The starting design is a 126-residue nanobody that sets all three CDR loops against a plasmid stabilization protein from Candidatus Daviesbacteria. Every structure and binding outcome described here comes from computational prediction, not measurement.

Target sequence: MYQISFSRNALKSLKKFPVADQIRIKKVFQKIKENPFSLDVKKLGSPHKTSHRIRTGSYRIFLDIDATSKVILVADIIRRTTPTYH

Starting nanobody: QVQLQESGGGLVQAGGSLRLSCAASGGDFDFYSMAWFRQAPGKAREFAAGITSFGGRIDYEDSVKGRFTISRDNAKNTMYLQMNSLKPEDTAVYYCAANPRAPRGGRWDPSGMEYWGKGTQVTVSS

Computed backbone of the complex, before any changes:
């Protein structure tokens, strides 16, 4: 299984979301600890600070994945009305 | 703020068992890596057992492997330490600690933990 870490920024953002959405996002974390690539994962390039992104509903979860050490850092969680990325 | 409260310490004879609890409030502890540290009289606080967020990884100090079991109950926002086959050298104050980041390389260091409980005394008599 993957070891999951959370940035303070990601936790701060998550606390502001509706409770129902927090529960849904928790289910995503349960899945990615088994296999982060089992979901709709997009590899990111410059200028993004993280290597990957997962989309779930109106949310985007930004991850650093190290498959060698089996470590995932959840760096940020963003709520969007449209699934676009800059 | 996250607050941690240990319970379940006490006096027990060698070979006995205890179950420690760490109740957490002020946050959702699914998102935290949590650990038990212990400090014997006159010694430094040392790692005993740790469990990463969502239970992805569990680590034990070598001296407690096979005797101690760490677990978490997310519905109760509580972490547990089941301590079996207790020895006098297990006598210490046991501290619950939490941090949103897992330790790098599986190395659990007290300096890496953001939140701490007040501790619960465990005394193992021979």

Numbering runs sequentially along each chain, without an antibody scheme. Binder F31 and F54 cover a hydrophobic patch around target F6 and F29, while binder S53, P100 and A102 hydrogen-bond to the target strand spanning I4 to F6. Binder D28 and D30 form salt bridges with target K26, as binder E114 does with target R8. Each round alters the parent, meaning the best design so far.

Round 1 tries S53→P + R101→Y, which seems, by prediction, to disfavor complex formation. In the parent, S53 hydrogen-bonds to the target's I4 backbone and R101 rests against target S5 and L73; the variant has no reliable pose. Proline lacks serine's hydrogen-bond donors, but either substitution could be responsible.

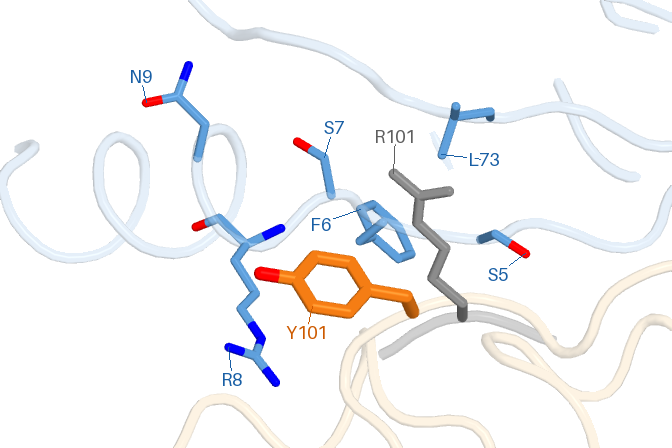
R101→Y overlaid on the parent's pose near target S5 and L73, with the old side chain gray, the new one orange and target residues blue. These views use one predicted model apiece and draw its polar contacts as dashes; some don't hold up in repeat predictions, and the text doesn't count them.

In round 2, the P100→L variant is predicted to bind about as strongly as the parent. Leucine reaches target F6 and R8 as well as L11, but the backbone hydrogen bond to F6 disappears. Gain and loss may cancel, and proline stays.

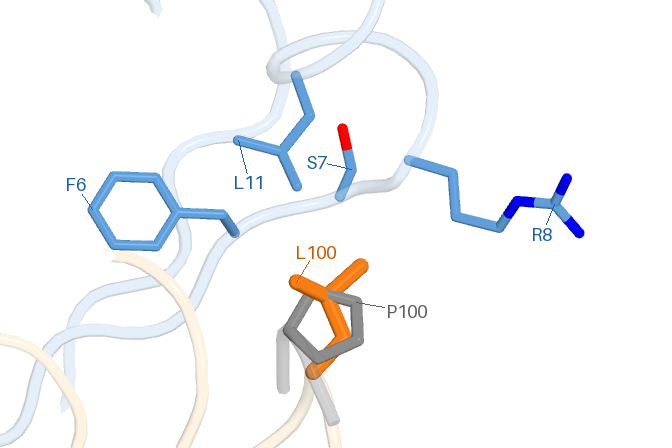
P100→L beside target F6, R8 and L11.

Round 3 puts E114→D in the binder: predicted to be on par with the parent. The shorter acid still pairs with target R8, suggesting that this salt bridge tolerates either length. Binder R101 loses touch with target L73, and the parent stands.

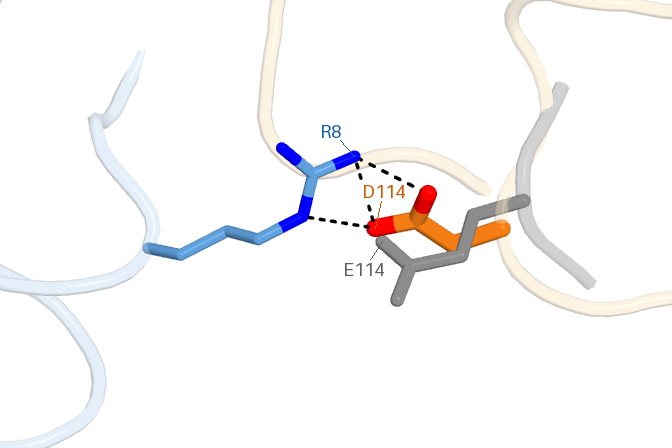
E114→D beside target R8.

In round 4, F54→V is computed to disfavor complex formation. The phenylalanine lies against target F6, K26, F29 and Q30, whereas the valine variant cannot be placed with confidence. A short, β-branched side chain probably cannot span this patch.

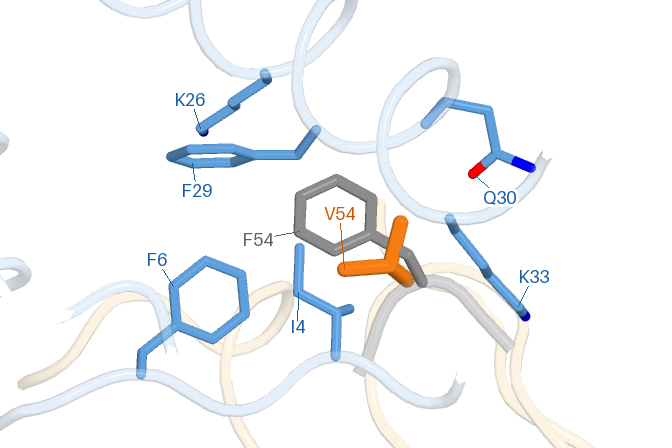
F54→V among target F6, K26, F29 and Q30.

Round 5's F54→L variant is expected to bind about as strongly as the parent, which is retained. Leucine contacts target I4, F6, F29 and K33 and preserves the backbone hydrogen bond to that lysine. Compared with valine, it suggests that hydrophobic reach matters more here than aromaticity.

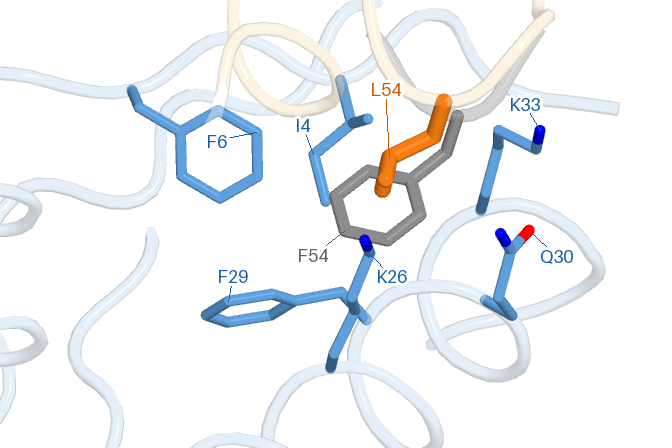
F54→L among target I4, F6, F29 and K33.

Round 6 brings F31→V + G55→D: a poorer predicted binder, with no dependable pose. In the parent, F31 touches target F6, L11, L14, K26 and F29, while G55 only grazes target M1. Shrinking so central a side chain is a plausible cause, although the new charge may contribute.

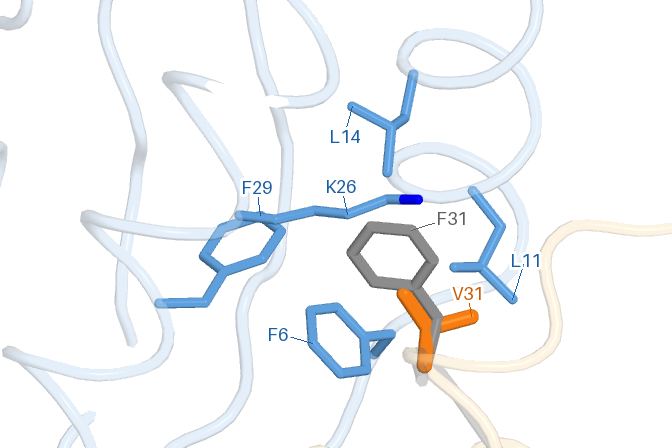
F31→V among target F6, L11, L14 and F29.

In round 7, S33→Q appears in the models to favor complex formation. The serine has no consistent partner, but the longer glutamine hydrogen-bonds to the target's I4 backbone. This added tie to the strand apparently outweighs the contacts that binder T52 and A102 lose with target Q3. The variant becomes the parent.

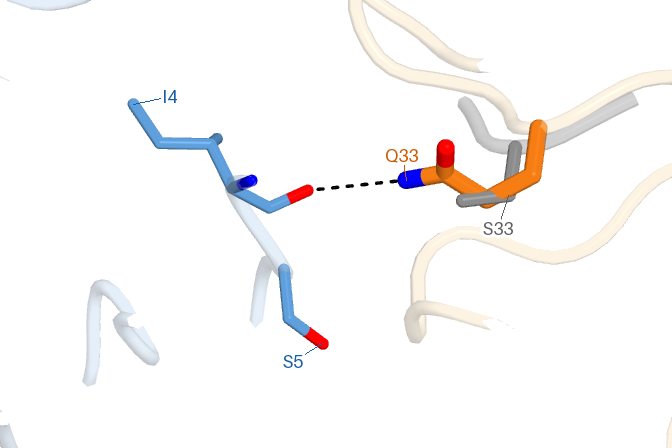
S33→Q beside target I4 and S5.

Round 8's P100→F variant is predicted to bind less strongly. Proline sits against target F6 and L11 and shares a backbone hydrogen bond with F6; with phenylalanine, no convincing pose emerges. Since leucine is tolerated, the rigid ring may be too bulky.

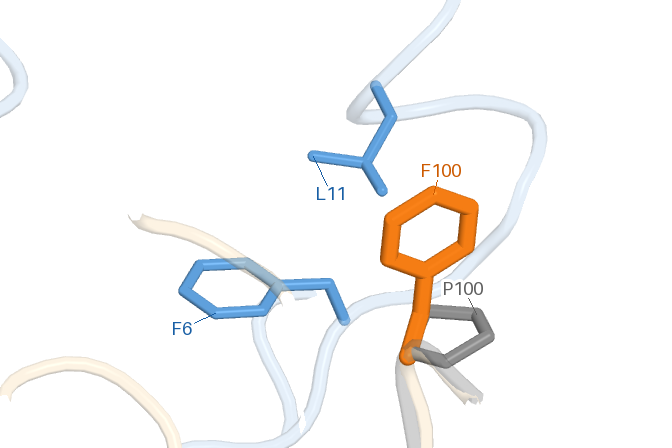
P100→F beside target F6 and L11.

Round 9 combines F31→M + P100→L: predicted to be a better binder, and both are carried forward. Flexible methionine keeps the ring's contacts except target F29. Leucine adds packing against target R8 and a backbone hydrogen bond to target S5, this time retaining the bond to F6. Binder D28 also gains a salt bridge with target K15. Leucine alone makes little difference in an earlier parent, so the benefit may come from methionine or from the combination, perhaps helped by binder Q33.

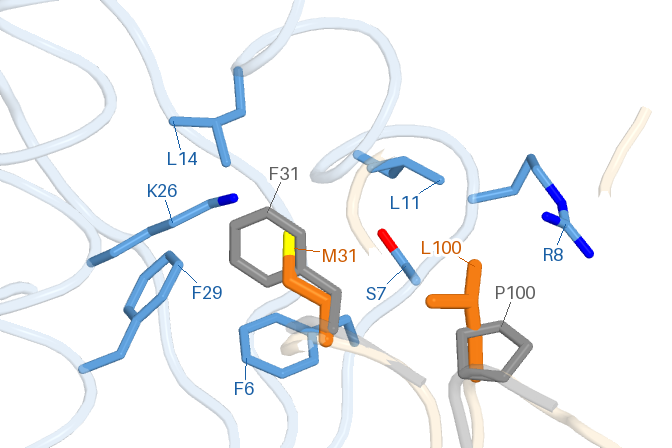
F31→M + P100→L around target F6, R8, L11 and L14.

In round 10, D28→A + G55→E seems to leave predicted complex formation unaffected and is not kept. Alanine gives up the salt bridges to target K15 and K26, and glutamate finds no steady partner. A new hydrogen bond from the binder's G26 backbone to target K15 may compensate, or those bridges may simply contribute little.

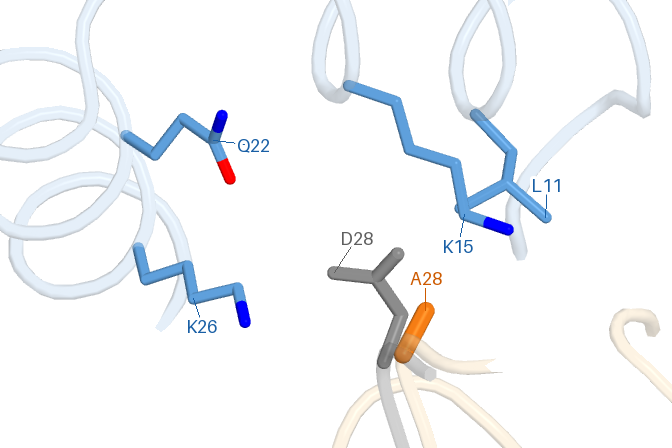
D28→A near target L11, K15 and K26.

Round 11's R101→G + Y115→S variant is expected to bind less strongly. It loses arginine's packing against target L73 and tyrosine's glancing contact with target R8. The pose shifts, breaking the bridge from binder D28 to target K26. Glycine may loosen CDR3, though its effect is not isolated.

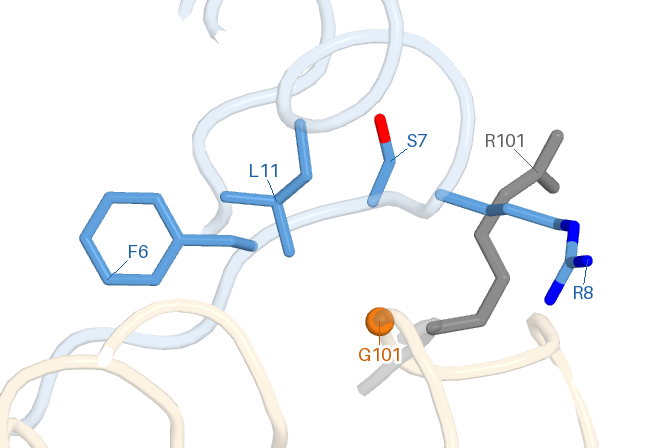
R101→G near target F6, S7, R8 and L11, with the parent overlaid on the variant's pose.

Round 12 makes R101→F alone: a far poorer binder by prediction. Arginine leans on target L73, while the phenylalanine variant has no trustworthy placement. That modest contact hardly explains so large a drop; perhaps the ring fits badly beside the target strand.

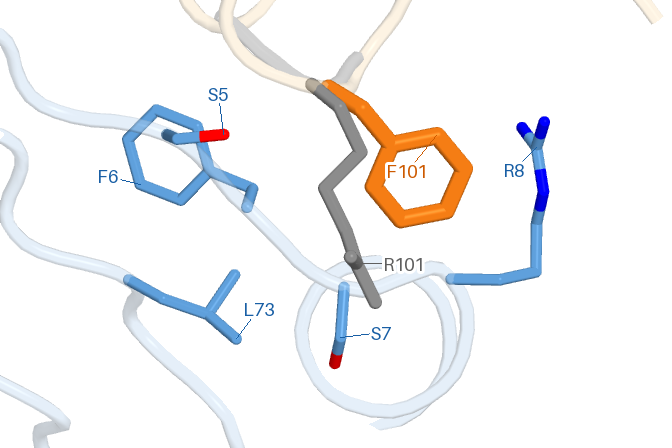
R101→F overlaid on the parent's pose near target S5, S7 and L73.

In round 13, F54→S + L100→F is computed to disfavor complex formation heavily, leaving no clear pose. Serine removes the ring that covers target I4, F6 and F29, and phenylalanine replaces the leucine lying against target F6, R8 and L11. Rounds 4 and 8 suggest that both changes could hurt.

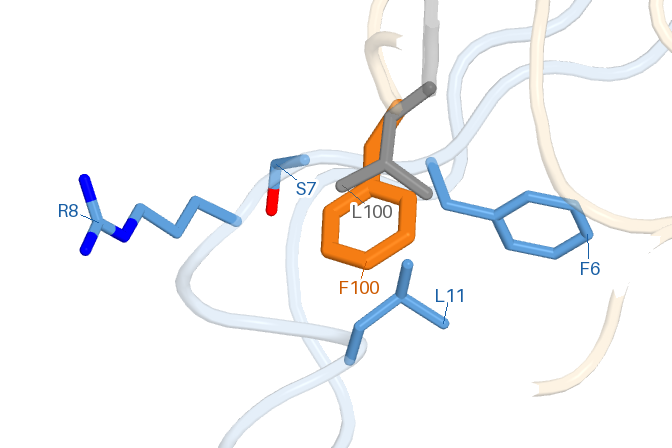
L100→F beside target F6, R8 and L11.

Round 14's L100→P + R101→F variant is predicted to bind much less strongly. Proline retains only the contact with target L11, losing the hydrogen bonds to S5 and F6. Binder F101 meets target F6 and S7 instead of L73, and binder D28 loses target K15. The result agrees with round 12, though removing leucine may add to the cost.

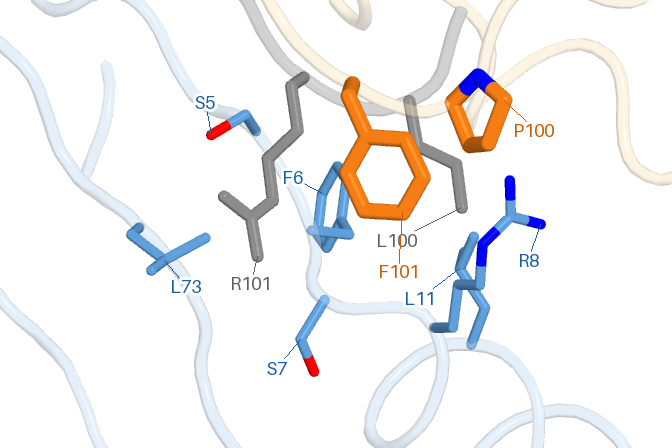
L100→P + R101→F near target F6, S7, L11 and L73.

Round 15 introduces M31→L + G56→I: expected to be a far poorer binder. Leucine touches target F6 and F29 but gives up methionine's contacts with L11, L14 and K26, while isoleucine gains packing against target M1 and K33. Poorer coverage of the helices could be the cause, as could losing a flexible glycine in CDR2.

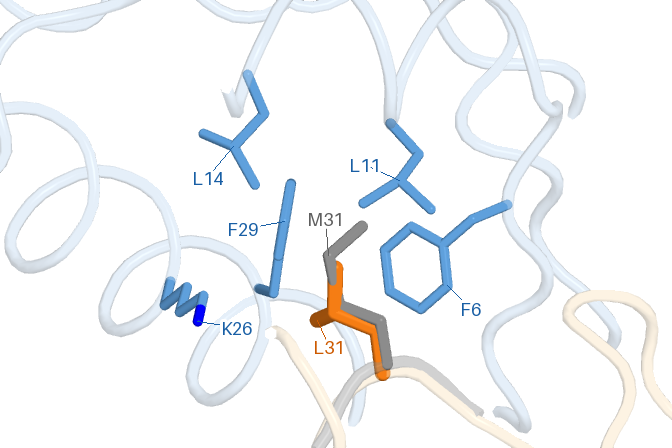
M31→L among target F6, L11, L14, K26 and F29.

In round 16, D30→P + F54→H appears in the models to disfavor complex formation sharply, and the pose is uncertain. Proline removes an acid paired with target K26, and histidine offers a more polar ring to target F6 and F29. Either could account for the drop.

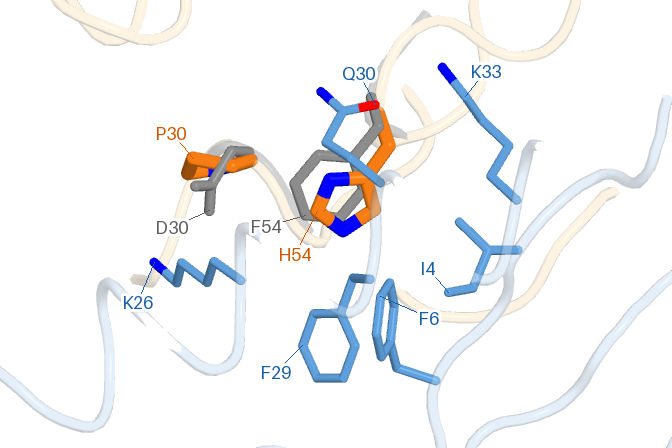
D30→P + F54→H overlaid on the parent's pose near target F6, K26 and F29.

Round 17 repeats S53→P + R101→Y on the current parent, and the variant is predicted to bind much less strongly. Again no reliable pose forms. The substitutions adopted since round 1 evidently cannot rescue a pair that replaces both the serine bonded to target I4 and the arginine against target L73.

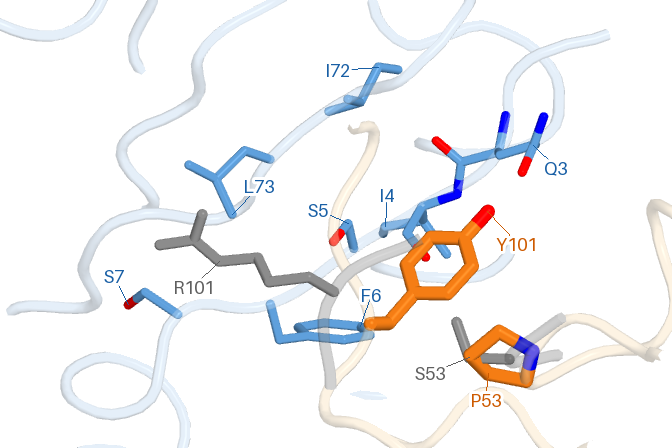
S53→P + R101→Y overlaid on the parent's pose near target I4, F6 and L73.

Round 18 pairs F54→Y + R101→I: a better predicted binder, which becomes the parent. Tyrosine preserves the packing against target F6, F29, Q30 and K33, along with the backbone hydrogen bond, while isoleucine only brushes target S5, F6, S7 and L73. These contacts do not explain the gain, and neither substitution can be credited alone.

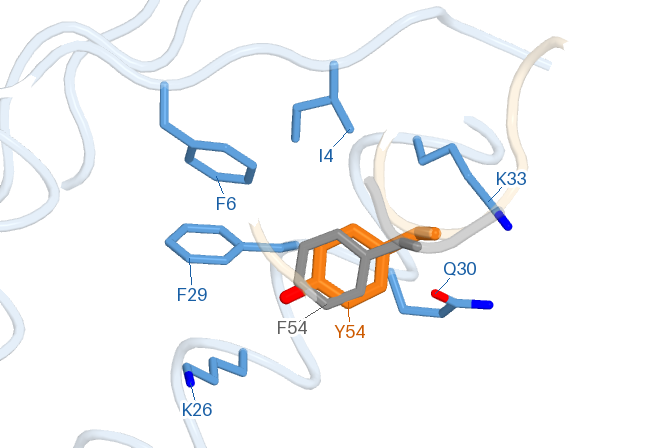
F54→Y among target F6, F29, Q30 and K33.

In round 19, binder Q33→K is computed to disfavor complex formation strongly. Glutamine hydrogen-bonds to the target's I4 backbone, whereas the lysine variant cannot be reliably placed. An amide both donates and accepts hydrogen bonds; lysine only donates, and its charge is probably costly to bury here. Glutamine stays.

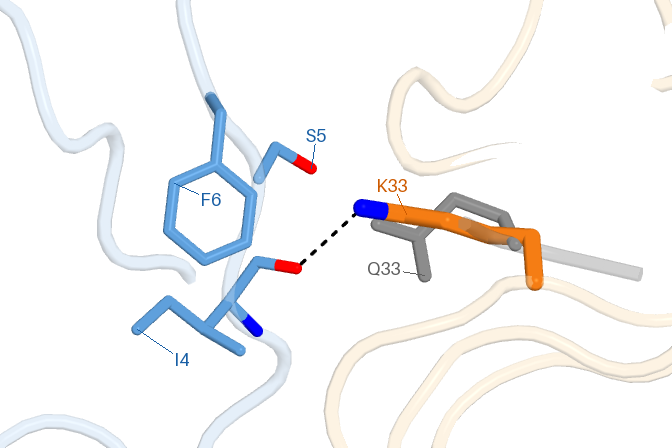
Binder Q33→K beside target I4, S5 and F6.

The best design overall comes from round 18 and carries F31→M + S33→Q + F54→Y + P100→L + R101→I. It is predicted to bind far better than the start. Its confidently modelled interface also includes a hydrogen bond from binder Y32 to target R8 and a salt bridge from binder R104 to target D66.

Final nanobody: QVQLQESGGGLVQAGGSLRLSCAASGGDFDMYQMAWFRQAPGKAREFAAGITSYGGRIDYEDSVKGRFTISRDNAKNTMYLQMNSLKPEDTAVYYCAANLIAPRGGRWDPSGMEYWGKGTQVTVSS

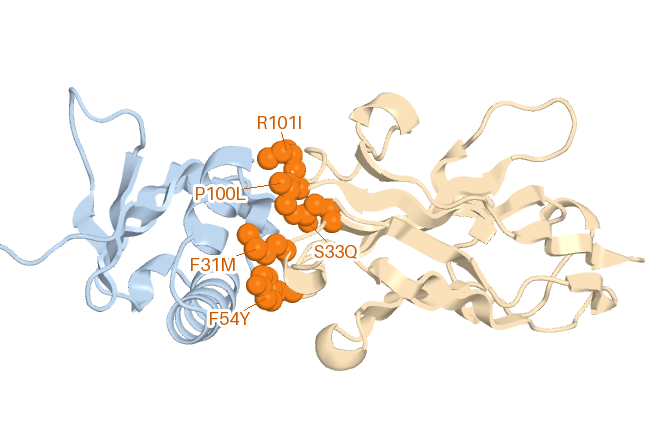
The final complex, with the target pale blue, the binder pale orange and side chains that differ from the start as orange spheres.

Against this target, the predictions favor covering the hydrophobic surface around its F6, L11 and F29 with binder positions 31, 54 and 100. The preferred combination is flexible methionine at 31, a large side chain such as tyrosine at 54, and leucine at 100, accompanied by isoleucine at 101. They also favor neutral hydrogen-bonding partners for the target's I4 backbone: glutamine at binder position 33 and serine at 53. Around this core, binder acids at 30 and 114 complement target K26 and R8, while the acid at 28 appears dispensable.

Single substitutions in the binder argue against valine at 54, phenylalanine at 100 or 101, and lysine at 33. With less certainty, because they appear only in pairs, the predictions also discourage valine or leucine at 31, serine or histidine at 54, proline at 30 or 53, and glycine or tyrosine at 101.